# Fitting a minibinder to a ParB/Sulfiredoxin domain

The surface covered by the binder combined a nonpolar patch of proline, isoleucine and aromatic side chains with a short exposed strand and a scattering of charged residues, many of them arginines. It belonged to a ParB/Sulfiredoxin domain-containing protein from Burkholderiaceae.

Target sequence: MYFYMKFAAGNETFGDEWYRFEAMEDLPPCLKHDYPTRDIEFRVPPICRDFQLVTIDLQSALDTMPPSERLHLNPARWSRVRRDLSEGWCYTPYMGVEQGKATLTDGRHRIVAMMKFLQLEHATFSVPPKHVETVRAQLKTR

Starting minibinder, 80 residues: MEIEVNFEAVKEMDEVFEIVKEYAKEIIKLGIDKIILYIPYPSDESAEYRMDLFLDGYDFDIKLILKKDKIIVIIKPVKN

Predicted complex (target, then binder):
């Protein structure tokens, strides 16, 4: 399976193409990575240093995206996230607000991979301070 | 087609992201291949970060390069 190998192989050179999957079970298994712990370290990206950290339910976060785009994934990005998770860490995803609605700004691959490979229910997100109240009101947070 | 844009100084990272979103929308509207933003910003570190911005039904490949006193942002649309 051609695209299946792109996602499974962990080769970041498989380019700029994006693929849509219908469901989590359609995603290829990790063939080259071991996930020794579900208790991963969340690291804050440099560009989110001044943001506030909020624990958000992963499905709630993913549901901010249109259904057709939730599993619209790139093999190279997928491979990088799987590698980071196999090393026991992940950059916090970025949850923003657009037109008054909580909206996943960055982190789709991270969220999907955490759900698929670690069976996590929630994770630490970076949220602009001005949007924390809206995010807590609209999403399942802890 | 590539466009470079220089900005007046920006104090907050939230303002940087609003600029990024505004220009991402321009890429789609005008059919531009790449935009490079040069934003003066009081950064005291050197770092790179790549993000997958999803906005208005489109994906964008964004690279942010933090340098002393500026951020360079490279915005490219993702081909679907």
């Amino acid at each position: 399976m051609y695209f299946y190998m792109k996602f499974a192989a962990g080769n970041e050179t498989f380019g700029d193409e994006w693929y849509r999957f219908e469901a989590m079970e359609d995603l290829p298994p990790c063939l080259k990575h071991d996930y020794p712990t579900r208790d991963i370290e969340f690291r804050v990206p440099p560009i989110c240093r001044d943001f506030q950290l909020v624990t958000i339910d992963l499905q709630s976060a993913l549901d901010t995206m249109p259904p057709s785009e939730r599993l619209h994934l790139n093999p190279a990005r997928w491979s990088r996230v799987r590698r980071d998770l196999s090393e026991g860490w992940c950059y916090t995803p970025y949850m923003g607000v657009e037109q008054g609605k909580a909206t996943l700004t960055d982190g789709r691959h991270r969220i999907v991979a955490m759900m698929k490979f670690l069976q996590l229910e929630h994770a630490t997100f970076s949220v602009p301070p001005k949007h924390v109240e809206t995010v807590r009101a609209q999403l399942k947070t802890r | 087609m590539e466009i470079e844009v220089n900005f007046e100084a920006v104090k907050e990272m939230d303002e940087v992201f609003e600029i990024v979103k505004e220009y991402a929308k321009e890429i789609i509207k005008l059919g531009i291949d790449k935009i490079i933003l040069y934003i003066p910003y009081p950064s005291d570190e050197s770092a790179e970060y790549r993000m997958d911005l999803f906005l208005d039904g489109y994906d964008f490949d964004i690279k942010l390069i933090l340098k002393k006193d500026k951020i360079i942002v490279i915005i490219k649309p993702v081909k679907n």

All structures and binding effects described here were computed, and none was measured. Each candidate was made from, and compared with, the best design so far, called the working design.

## The first helix

The swap E18N, in the binder's first helix, left predicted affinity about the same and was not kept. Glutamate and asparagine both only grazed target K130, suggesting that the charge here mattered little.

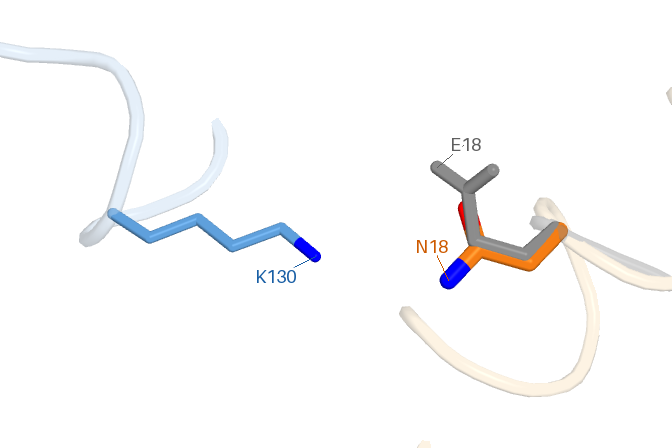
E18N beside target K130, with the old side chain gray, the new one orange and target residues blue. The close-ups each come from a single predicted structure, whose polar contacts are dashed; a bond that most other predictions lack is treated as absent in the text.

Next door, F17I increased predicted affinity. Phenylalanine had rested against target I47, F51 and Y94. Isoleucine kept only Y94, while binder D14 settled against F51. A smaller, branched side chain may have let the helix sit more comfortably on this patch, despite touching less of it. This candidate became the working design.

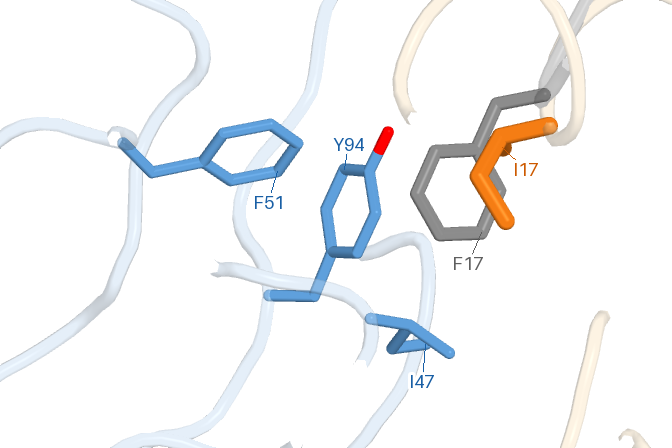
F17I with target I47, F51 and Y94.

## The third strand and the salt bridges

Together, D52G and F54M in the third strand had a strongly negative predicted effect. Binder D52 had formed a salt bridge with target R108 and a backbone hydrogen bond to D106, while binder F54 lay against target M65, P66 and E69. The candidate could not be placed reliably on the target and was dropped. Glycine removes the charge and tends to loosen strands, but either swap could have been responsible.

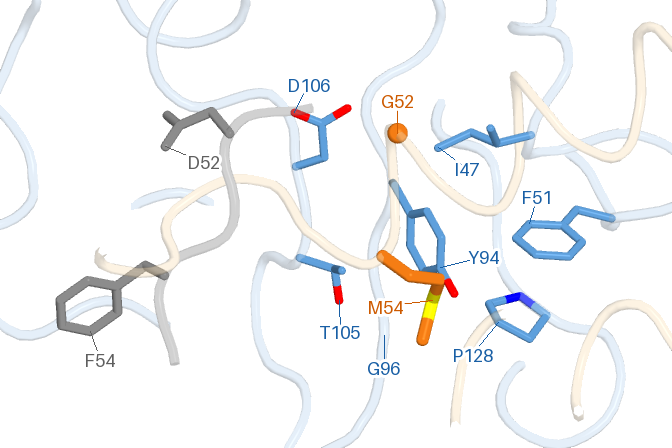
D52G and F54M laid onto the earlier design's pose, with target residues including Y94, T105 and D106.

Pairing K21T in the first helix with N80L at the C-terminus gave a far poorer predicted binder. Threonine lost the lysine's packing and salt bridge with target E98, and leucine could not replace the asparagine's hydrogen bond to target H72. Binder D14 also left target F51, although binder E18 gained a salt bridge with target K130. Either lost polar contact may have mattered, and neither swap was kept.

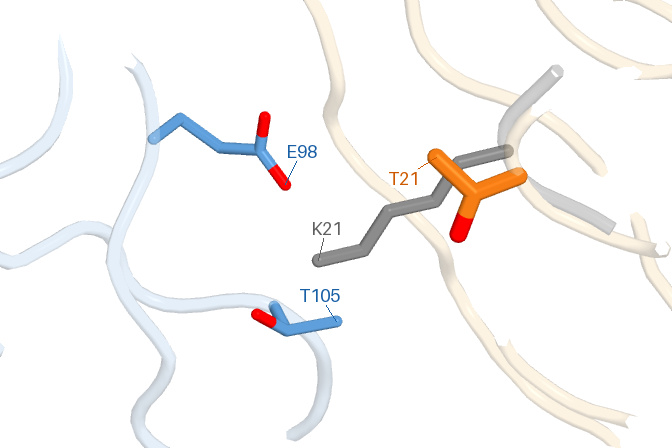
K21T with target E98 and T105.

With E45R, in the loop before the third strand, predicted affinity decreased sharply. Glutamate had formed a salt bridge with target R49, so arginine plausibly turned attraction into repulsion. No dependable pose emerged to confirm this, and the working design stood.

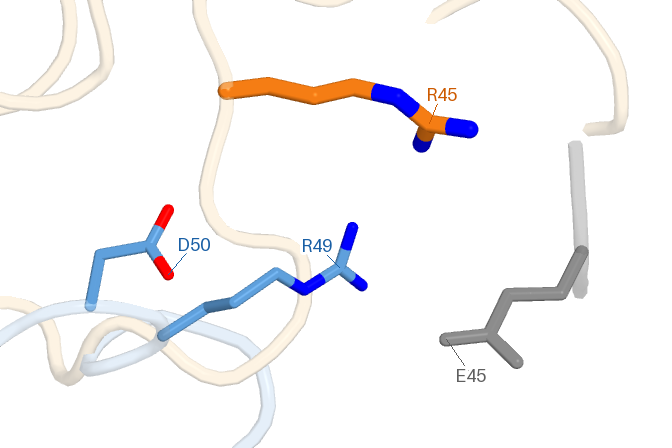
E45R laid onto the earlier design's pose, near target R49 and D50.

## Around the nonpolar patch

The third-strand swap Y49I made a much poorer predicted binder and was discarded. Tyrosine had nestled against target P45, I47 and Y91 while hydrogen bonding to D106 and R110. Isoleucine touched P46 and I47 but made neither bond, and binder D52 now sat near the like-charged target D106. The site seemed to need both the ring's reach and its polar tip.

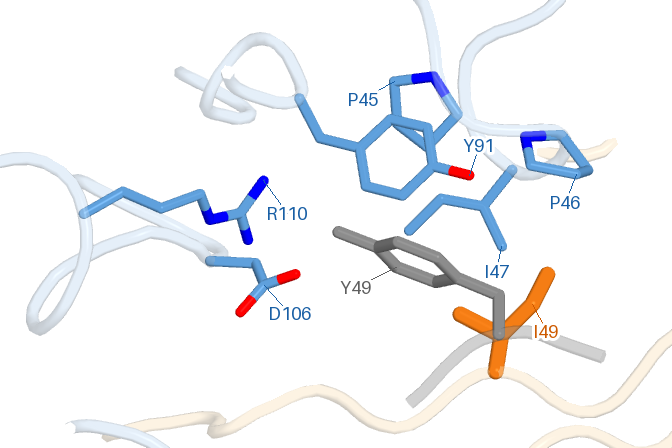
Y49I with target P45, P46, I47, Y91, D106 and R110.

Back on the helix, the predicted effect of I17Y was strongly negative. Tyrosine retained target Y94 and added T105, while binder E18 and M51 gained polar contacts with target K130 and R77, respectively. These gains did not explain the result. Since isoleucine outperformed both aromatic residues, a bulky ring may have fitted poorly here. I17 stayed.

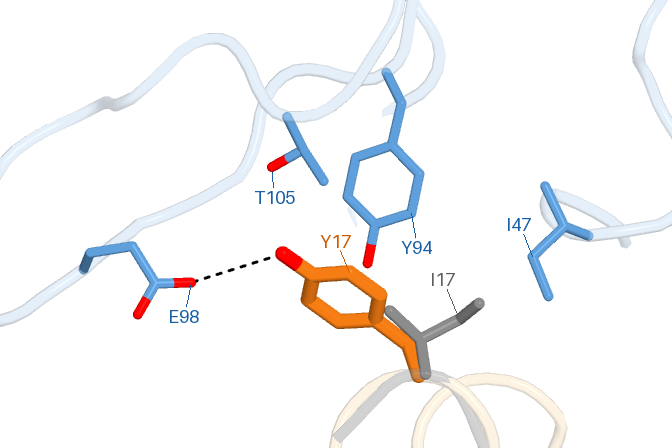
I17Y with target I47, Y94, E98 and T105.

Combining D14E in the first helix with L64F in the fourth strand produced a better predicted binder. The longer glutamate kept target F51 and reached P128, while phenylalanine lay on target I47 as leucine had. Extra reach or broader nonpolar coverage could have helped, but the swaps were not tested apart. Both entered the working design.

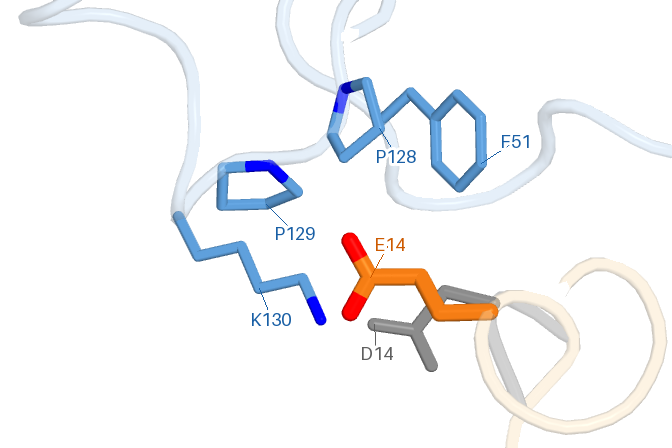
D14E with target F51, P128, P129 and K130.

## The loop and the binder's sheet

In the loop, E45Q made no clear difference to predicted affinity and was not adopted. Glutamine gave up the salt bridge with target R49 and found no lasting contact in its place. That bridge appeared dispensable when a similarly shaped polar residue remained.

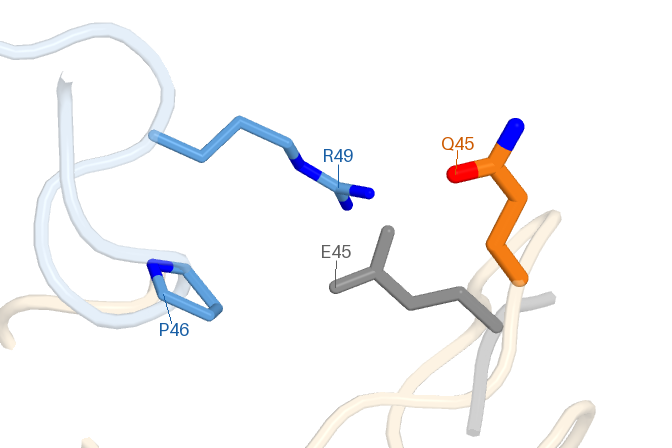
E45Q with target P46 and R49.

L55F, in the third strand, greatly decreased predicted affinity. Leucine had leaned on target E98, whereas phenylalanine only brushed R77 in a shifted pose. Binder Y49 lost its packing against target D106, and binder D52 its salt bridge with target R108. The ring was perhaps too bulky for the original arrangement, so leucine remained.

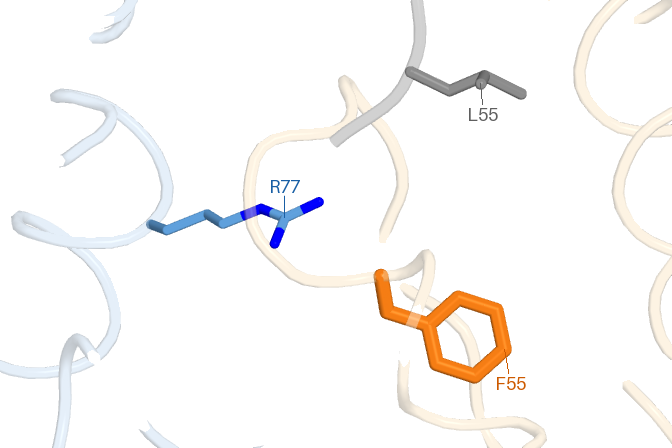
L55F near target R77, with the old binder laid onto the new pose.

The candidate carrying L55N and the fourth-strand swap D59F was a poorer predicted binder. Asparagine scarcely reached target E98, which also lost its contacts with binder K21. At position 59, aspartate had hydrogen bonded to target H72 and paired with R108, albeit near the negative E69. Phenylalanine instead lay against target M65, E69 and R108. Binder M51 and F54 gained contacts too, but apparently not enough to offset the losses. The swaps' effects could not be separated, and both were set aside.

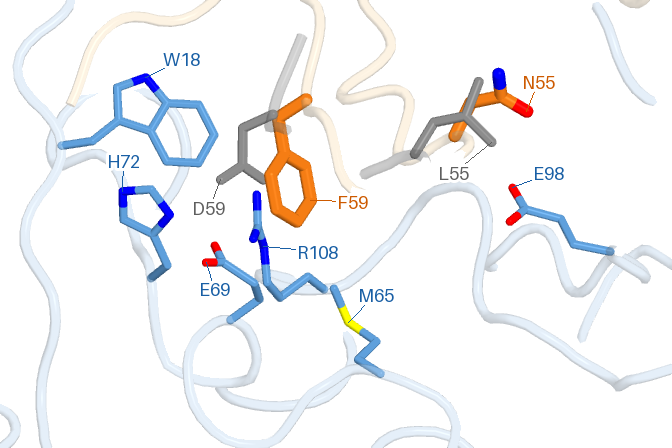
L55N and D59F with target W18, M65, E69, H72, E98 and R108.

For R50K, in the third strand, the predicted effect was positive. Arginine had sat close to the like charges of target R77 and R80, whereas lysine was near only R80. Binder D52 now rested against target R77, though it lost W18 and its salt bridge with R108. Binder I17 and M51 gained packing on target F51 and Y94, respectively, while binder Y49 lost its packing on target D106. Reduced repulsion was a plausible explanation, and the working design took on K50.

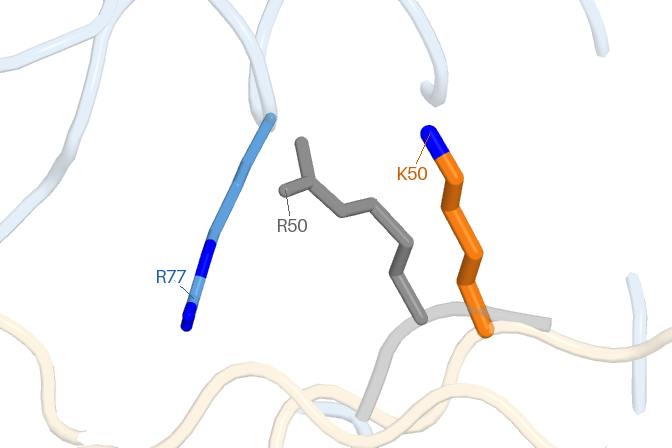
R50K beside target R77.

## Across the helix, sheet and loops

V16I, in the first helix, had an essentially neutral predicted effect and was not carried forward. Neither side chain made lasting contact with the target, and new packing between binder L66 and target P46 brought no evident benefit.

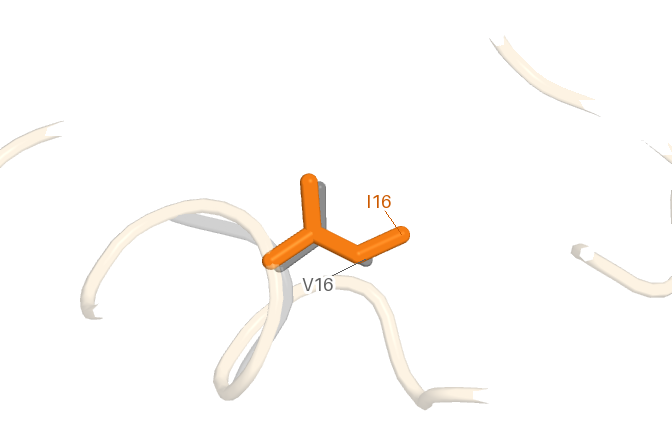
V16I, with no target residue close enough to be drawn.

With F54R in the third strand and N80Q at the C-terminus, predicted affinity decreased steeply. Arginine kept target M65 and E69 and formed a salt bridge with the latter. However, it lost P66 and the backbone hydrogen bond with T105, and brought positive charge near R108. Glutamine only skimmed target R20 and H72, where asparagine had rested on W18 and H72. Either swap could have contributed, and both were dropped.

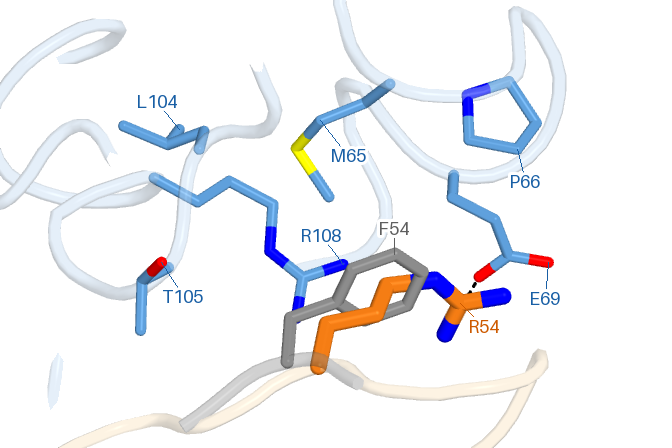
F54R with target M65, P66, E69, L104, T105 and R108.

The loop swap E45V had a negative predicted effect and was not kept. Valine lost the salt bridge with target R49. Elsewhere, despite some new contacts, binder I17, M51 and F54 let go of target F51, Y94 and T105, respectively. Because glutamine had shed the same bridge without clear cost, valine's branched, nonpolar side chain may have been a poor fit for the loop.

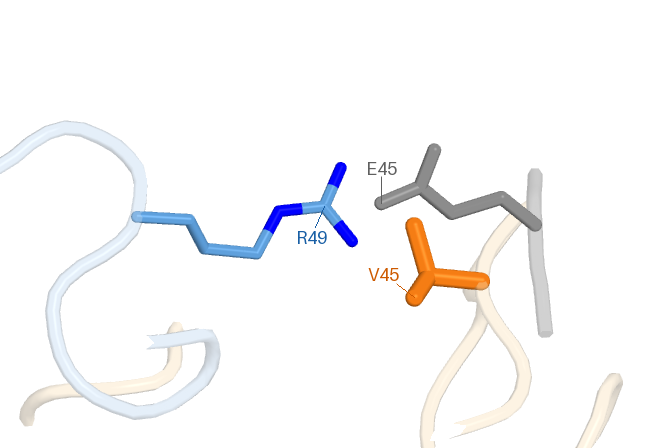
E45V beside target R49.

On its own, F54R yielded a far poorer predicted binder. Arginine again paired with target E69 close to R108, while giving up M65, P66 and the backbone bond with T105. Binder I17, L55 and F60 lost contacts as well. This swap was therefore enough for a large predicted loss without N80Q, probably because a salt bridge beside a like charge could not replace the ring's packing. F54 stayed.

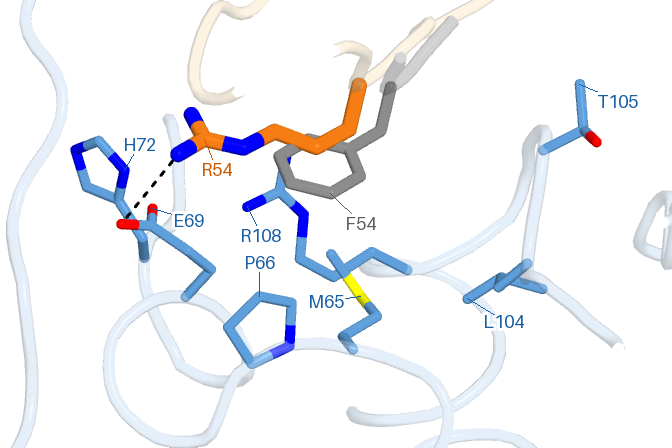
F54R with target residues including M65, P66, E69, H72, T105 and R108.

## The whole interface

The best design overall carried D14E, F17I, R50K and L64F. It was a far better predicted binder than the starting design, and its interface was modelled with confidence.

Final sequence: MEIEVNFEAVKEMEEVIEIVKEYAKEIIKLGIDKIILYIPYPSDESAEYKMDLFLDGYDFDIKFILKKDKIIVIIKPVKN

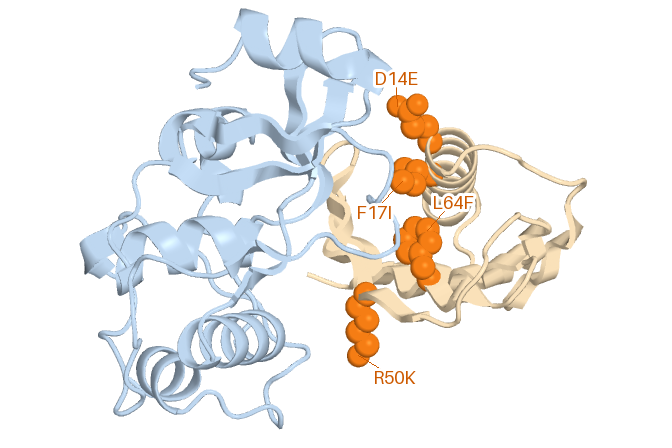
The final complex, with the target pale blue, the binder pale orange and side chains that differ from the start as orange spheres.

The predictions favored an interface built around the binder's third strand. There, Y49 supplied a ring and hydrogen bonds, F54 covered target M65 and P66, and L55 offered moderate nonpolar bulk beside target E98. Lysine was preferred to arginine at binder position 50, near target R77 and R80. Against the nonpolar patch, the predictions favored a compact aliphatic side chain at binder position 17, along with E14 and F64 as a pair.

Binder K21, D52 and D59 met opposite charges on target E98, R77 and R108 and seemed worth retaining, though each was changed only alongside another residue. Position 45 accepted glutamate or glutamine, and the conservative swaps at 16 and 18 mattered little. The changes to avoid, according to the predictions, were aromatic rings at 17 or 55, loss of the tyrosine at 49, arginine at 45 or 54, and valine at 45.